Engineer: A tyrosine ends the target's chain, beside a tryptophan-bearing helix and a short strand. This is a DUF4829 domain-containing protein from Clostridiaceae, and the binder is a nanobody, numbered sequentially along its chain.

Target: MFTGCTLTGLWYDGEISRKQADEWAEQYEAKEALVLLSNFDVDASGGDGSLNPNSTYTDWNWILVRNSDSEAWTLKTWGY

Starting nanobody: EVQLVESGGGLVQAGGSLRLSCVASGIKKKLPHTAWYRQPPGNERDWVATIQFDRPHYADSVKGRFTVSRDNAKNTLYLQMNSLEPEDTATYYCWDQFYRIWGQGTLVTVSS

A model of the two together, with the target as the first chain:
Amino acid sequence: MFTGCTLTGLWYDGEISRKQADEWAEQYEAKEALVLLSNFDVDASGGDGSLNPNSTYTDWNWILVRNSDSEAWTLKTWGY
Amino acid sequence: EVQLVESGGGLVQAGGSLRLSCVASGIKKKLPHTAWYRQPPGNERDWVATIQFDRPHYADSVKGRFTVSRDNAKNTLYLQMNSLEPEDTATYYCWDQFYRIWGQGTLVTVSS
Repeated sequence: MFTGCTLTGLWYDGEISRKQADEWAEQYEAKEALVLLSNFDVDASGGDGSLNPNSTYTDWNWILVRNSDSEAWTLKTWGY
Repeated sequence: EVQLVESGGGLVQAGGSLRLSCVASGIKKKLPHTAWYRQPPGNERDWVATIQFDRPHYADSVKGRFTVSRDNAKNTLYLQMNSLEPEDTATYYCWDQFYRIWGQGTLVTVSS
């Protein structure tokens, strides 16, 4: 889906990310959620057609969950 | 069967206002993260505005003119569009991030 996109920033914003994490965990019925923010550039392809070609997206969210401290994070959804 | 249905589109003169609605049906959980996109004729679909846990976000082209809001009791997302310009002409779609679904769209035409 994001082939042709170049990640230019990825970070955790404690104020924004923490506020949303509990609600996403409840929504997905998971023990824990993680919300990351990103910036990325899109090439002429526009990804899978859902992104604008030759554009830059900022503050794009990624939502991950897990059900124990020992599990890997699972990506569930993304976007604004 | 989760569905999003947009309404409120129509023809409006430049400088005018419209309020769009997006009603969600068939949902079993809250929709805390929903957004408006638009597709101008012959162009690609552009992000317009998102409401995320009551926090609104806007594309630069609409900041100060458009306001997104949500009524959780009615499962309805709103887009208040003021100071409309011909460049705002598009089919407007709502999008839900949890279900990853689109509505069918509502046409807004802004005439000079």

Analyst: The structures are models, and every effect on binding is an estimate that no experiment has tested. Each round is compared with the reference, the best design so far.

Engineer: The first mutation is Phe53Gln, in the binder's CDR2. The phenylalanine lies against Gln20, Glu23 and Trp24 on the target's helix. What happens?

Analyst: Predicted binding is about level, so Phe53 stays. Glutamine hydrogen-bonds to Glu23 and the Lys19 backbone, which may just offset the lost aromatic contact.

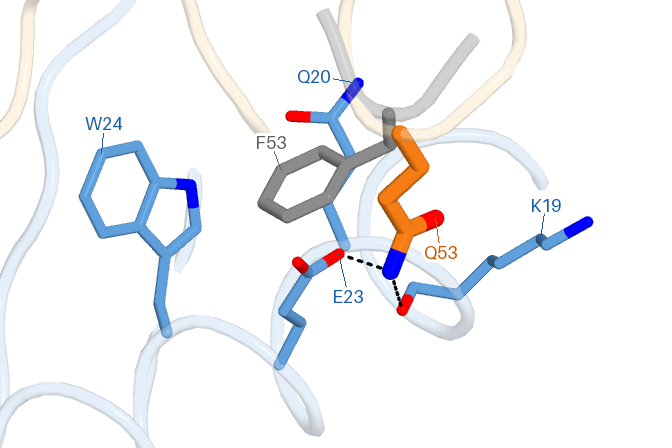
Phe53Gln beside Lys19, Gln20, Glu23 and Trp24, with the old side chain gray, the new one orange and target residues blue. Only one of the repeated predictions is pictured each time, with dashes for its possible hydrogen bonds; the text goes by what most predictions agree on, which may be fewer bonds.

Engineer: And Pro32Leu, in CDR1? The proline only grazes the target's Gln27.

Analyst: That brings a predicted gain and becomes the reference. Leucine rests against both Glu23 and Gln27, probably because its longer reach covers the nonpolar stems of those side chains.

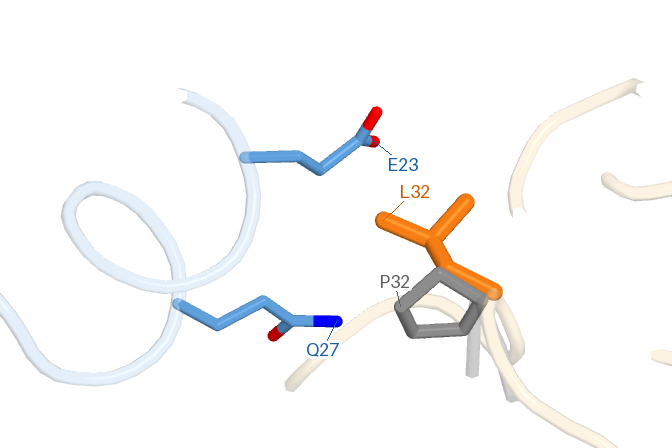
Pro32Leu near the target's Glu23 and Gln27.

Engineer: In CDR3, Gln97 touches the target's Trp24, Thr77, Trp78 and Gly79, and hydrogen-bonds to Asn61 and, through its own backbone, Thr77. How does Gln97Leu fare?

Analyst: It is kept, with a predicted gain. Leucine gives up the Asn61 bond but retains the rest, and the binder's Leu32 now reaches Trp24. A spot between tryptophans likely suits a hydrocarbon better than an amide.

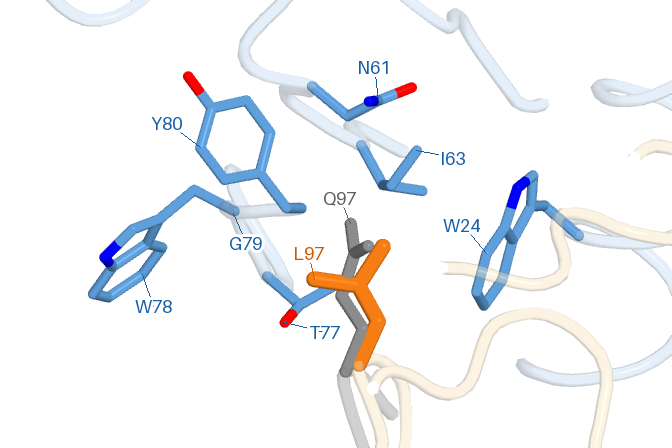
Gln97Leu among the target's Trp24, Asn61, Thr77, Trp78 and Gly79.

Engineer: Phe53Gln comes up again, with the ring still against Gln20, Glu23 and Trp24. What is the result now?

Analyst: This time there is a predicted gain, and Gln53 enters the reference. It touches Gln20 and Glu23 and bonds to the Gln20 backbone. With Leu32 and Leu97 both against Trp24, the ring may have become dispensable.

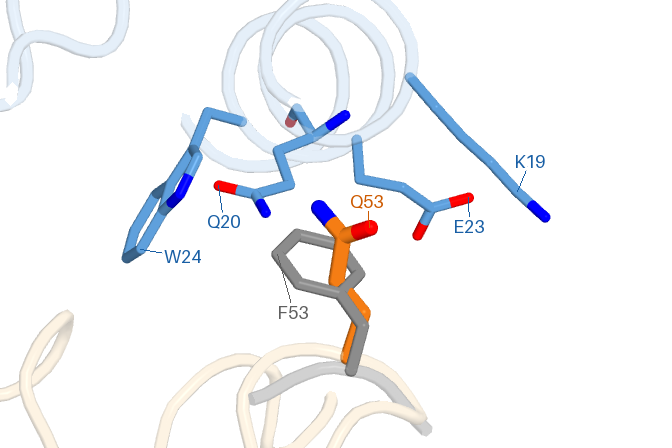
Phe53Gln alongside the target's Gln20, Glu23 and Trp24.

Engineer: What about Leu97Gln, reversing the earlier mutation? Leucine sits between Trp24 and the target's Thr77 to Gly79 strand.

Analyst: The predicted loss is large, so Leu97 remains. Glutamine touches the same residues and regains the Asn61 bond, but the binder's Leu32 leaves Trp24 and its His33 loses a bond to the Tyr80 backbone. One added hydrogen bond apparently cannot pay for burying a polar group here.

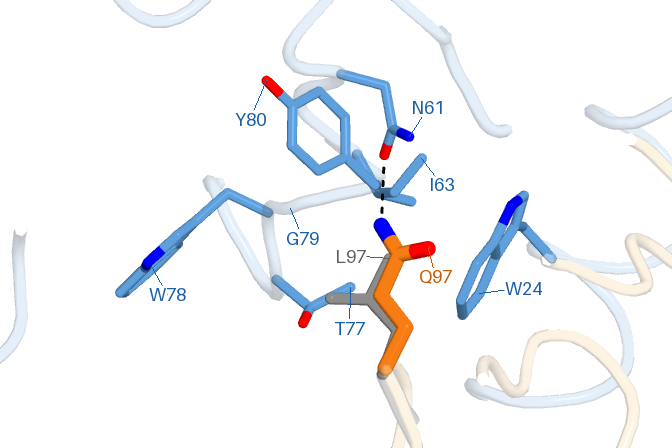
Leu97Gln amid the target's Trp24, Asn61, Thr77, Trp78 and Gly79.

Engineer: The binder's Lys29, in CDR1, leans on the target's Gln27 and forms a salt bridge with its Glu29. Does Lys29Arg matter?

Analyst: No real change is predicted, and lysine stays. Arginine preserves the bridge and adds a bond to the Gln27 backbone, suggesting that either positive side chain serves.

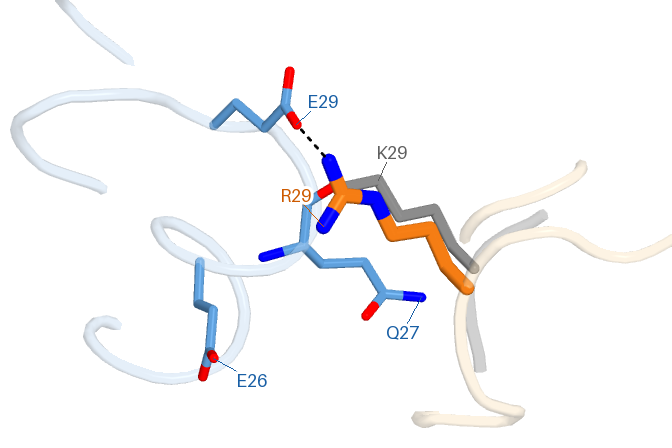
Lys29Arg near the target's Glu26, Gln27 and Glu29.

Engineer: And Arg100Lys, in CDR3? The arginine lies along the target's Thr77 and Trp78, bonding to the former and to the latter's backbone.

Analyst: It is dropped after a predicted loss. Lysine still touches Thr77 but bonds to the Lys76 backbone instead and leaves Trp78. Arginine's flat, hydrogen-bonding guanidinium group seems to matter beyond its charge.

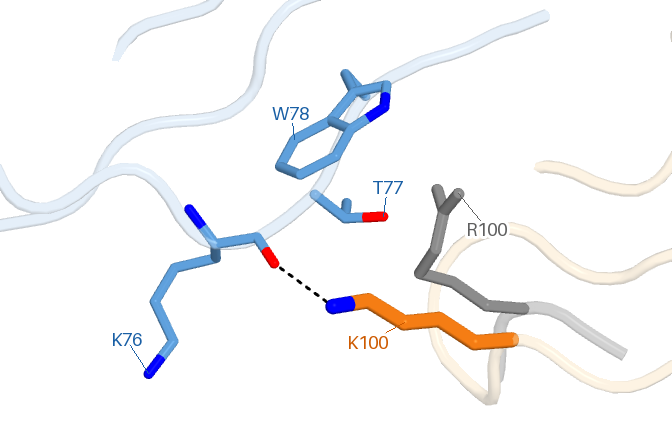
Arg100Lys beside the target's Lys76, Thr77 and Trp78.

Engineer: His57, in CDR2, has no consistent contact with the target. What does His57Tyr do?

Analyst: A predicted gain makes it the new reference. Tyrosine only brushes Ile16 and Gln20, which hardly explains the result. The effect may be indirect: the target's Glu23 trades a salt bridge with the binder's Lys30 for one with Arg55, while Gln52 shifts its hydrogen bonding from Gln20 and Asn61 to Glu23.

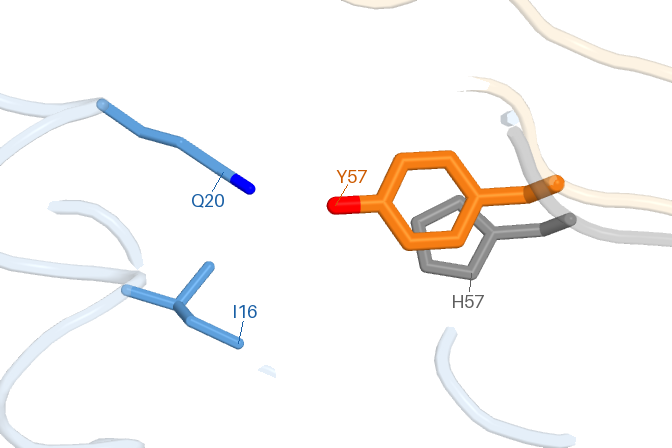
His57Tyr near the target's Ile16 and Gln20.

Engineer: How about Leu97Asn, replacing the leucine nestled against Trp24 and the strand?

Analyst: That gives a large predicted loss, and leucine is retained. Asparagine adds hydrogen bonds to Thr77 and the Trp78 backbone but no longer rests against Trp24, Trp78 or Gly79. Although close to leucine in size, it is probably too polar.

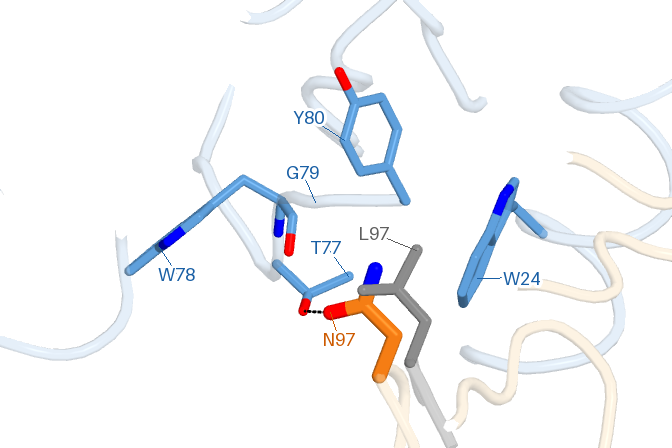
Leu97Asn with the target's Trp24, Thr77, Trp78 and Gly79.

Engineer: The binder's His33, in CDR1, contacts Trp24 and Tyr80 and bonds to the Tyr80 backbone. What comes of His33Leu?

Analyst: Histidine stays, as the mutation is a predicted loss. Leucine touches both rings but cannot make that bond. The binder's Thr50 also loses its bond to Tyr80, though Tyr37 gains one. The target's chain end likely needs a polar partner here.

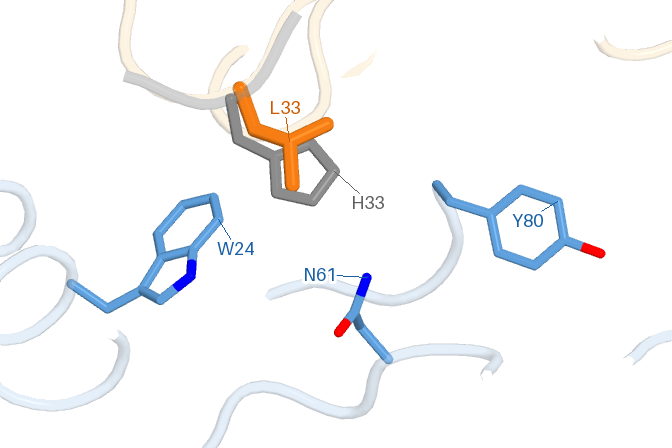
His33Leu near the target's Trp24, Asn61 and Tyr80.

Engineer: And Phe98Leu, in CDR3, where the ring meets the helix at Trp24, Gln27 and Tyr28?

Analyst: The models give a predicted loss, leaving Phe98 in place. Leucine reaches the same residues, but the binder's Lys29 loses its salt bridge and Leu32 slips off Gln27. A broad ring may fit the aromatic neighbors better and help position CDR1.

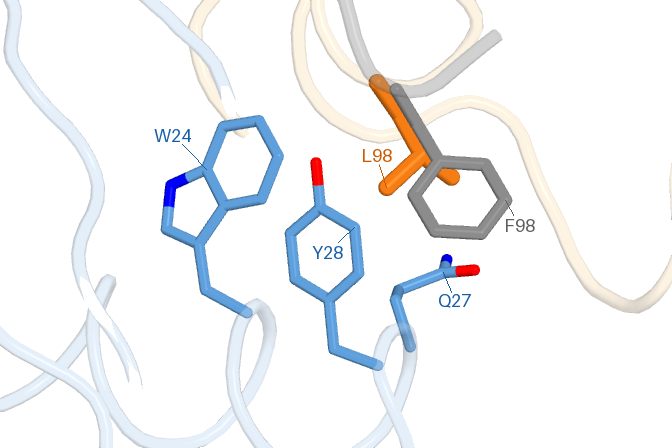
Phe98Leu against the target's Trp24, Gln27 and Tyr28.

Engineer: What if the leucine between Trp24 and the strand changes through Leu97Ser?

Analyst: A predicted loss follows, so the reference is unchanged. Serine keeps only the backbone bond to Thr77, presumably leaving the space unfilled. The setback is milder than with either amide, perhaps because less polar bulk is buried.

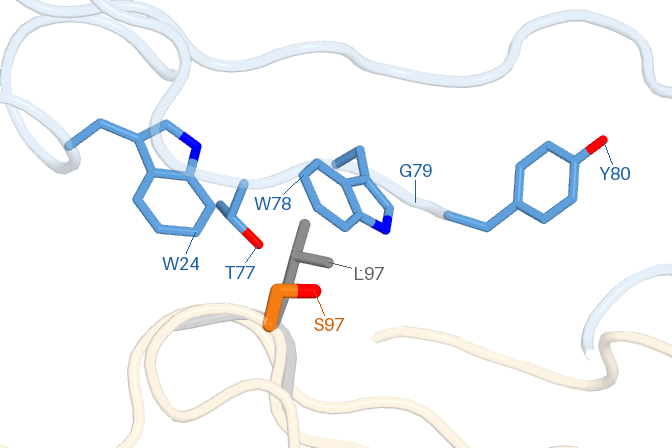
Leu97Ser near the target's Trp24, Thr77, Trp78 and Gly79.

Engineer: The binder's Trp95, in CDR3, makes only glancing contact with Tyr80. How does Trp95Phe compare?

Analyst: The prediction is essentially unchanged, and tryptophan stays. Phenylalanine makes no lasting target contact, so that light touch probably contributes little.

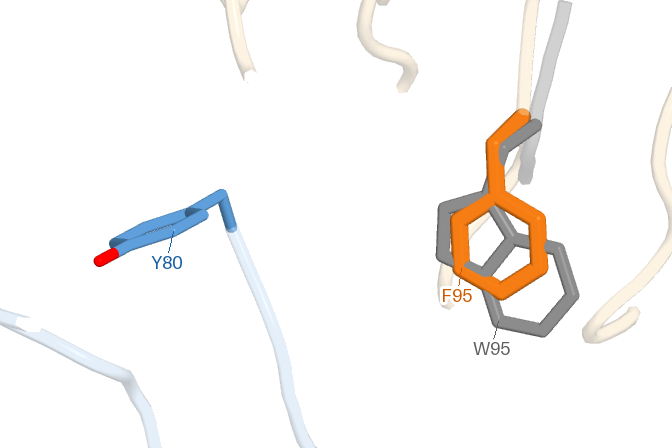
Trp95Phe near the target's Tyr80.

Engineer: And Phe98Ile, replacing the ring that lies against Trp24, Gln27 and Tyr28?

Analyst: It is rejected with a large predicted loss. The models find no reliable bound arrangement, so there are no contacts to interpret. Isoleucine lacks the ring, as leucine does, and its branch near the backbone may also distort the loop.

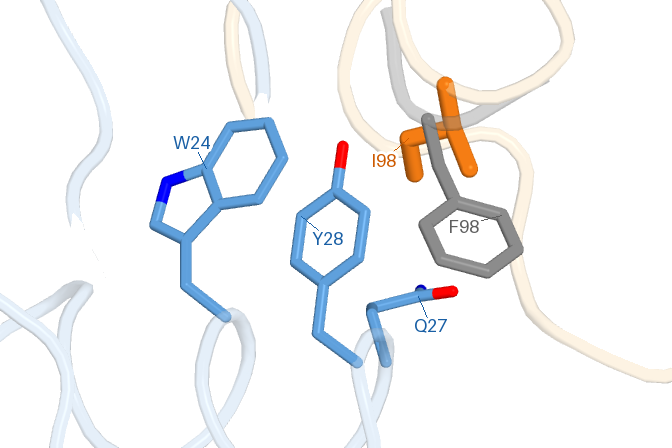
Phe98Ile with the target's Trp24, Gln27 and Tyr28.

Engineer: What does Lys29Tyr do where lysine touches the target's Gln27 and pairs with its Glu29?

Analyst: The result is a predicted loss, so Lys29 remains. Tyrosine still touches Gln27 and hydrogen-bonds to Glu29. The binder's Lys28 takes over the salt bridge, but its Lys30 loses a backbone bond to Gln27. Since arginine is tolerated, a flexible, positive side chain seems preferred.

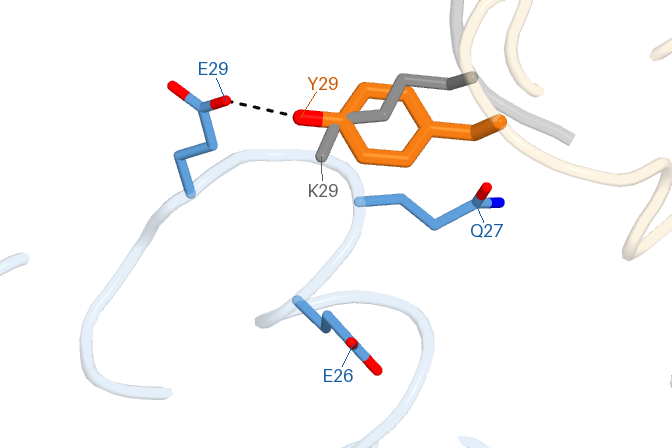
Lys29Tyr beside the target's Glu26, Gln27 and Glu29.

Engineer: And Arg100Leu, where arginine both touches and hydrogen-bonds to Thr77 and Trp78?

Analyst: A large predicted loss keeps arginine in the reference, and no dependable binding pose emerges. Leucine lacks the charge and hydrogen-bond donors that lysine partly supplies, which could explain why it fares worse still.

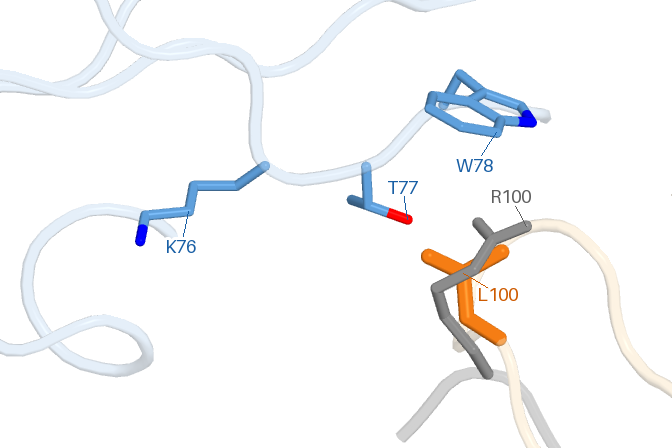
Arg100Leu near the target's Lys76, Thr77 and Trp78.

Engineer: Which design is best overall?

Analyst: The one carrying Pro32Leu+Phe53Gln+His57Tyr+Gln97Leu, with a large predicted gain over the start and a confidently modeled interface.

Final nanobody: EVQLVESGGGLVQAGGSLRLSCVASGIKKKLLHTAWYRQPPGNERDWVATIQQDRPYYADSVKGRFTVSRDNAKNTLYLQMNSLEPEDTATYYCWDLFYRIWGQGTLVTVSS

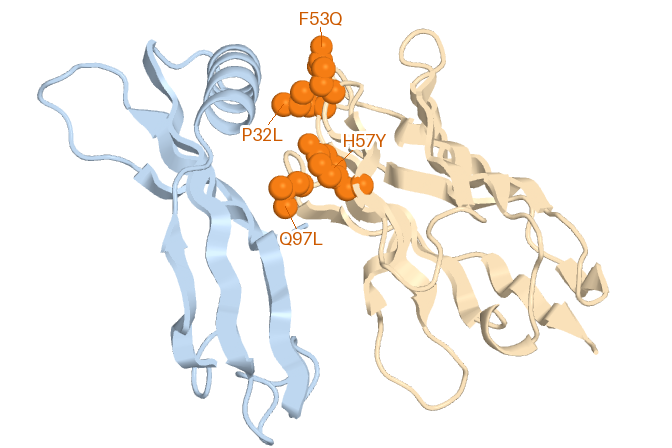
The final complex, with the target pale blue, the binder pale orange and side chains that differ from the start as orange spheres.

Engineer: So what does this target want from a binder?

Analyst: The predictions favor nonpolar cover around the target's Trp24, from leucines at binder positions 32 and 97 and phenylalanine at 98. Around that core they favor specific polar partners: His33 for the Tyr80 backbone, Arg100 for Thr77 and Trp78, and lysine or arginine at 29 for the target's Glu29. Gln53 suits the polar face of the helix once both leucines are present, and Tyr57 appears to help indirectly. Framework residues also meet the target's Asn52, Pro53 and Tyr80, though no round tests them.

The predictions argue against polar side chains at binder position 97, even with extra hydrogen bonds, and against leucine or isoleucine at 98. They also disfavor leucine at 33, tyrosine at 29, and lysine or especially leucine at 100.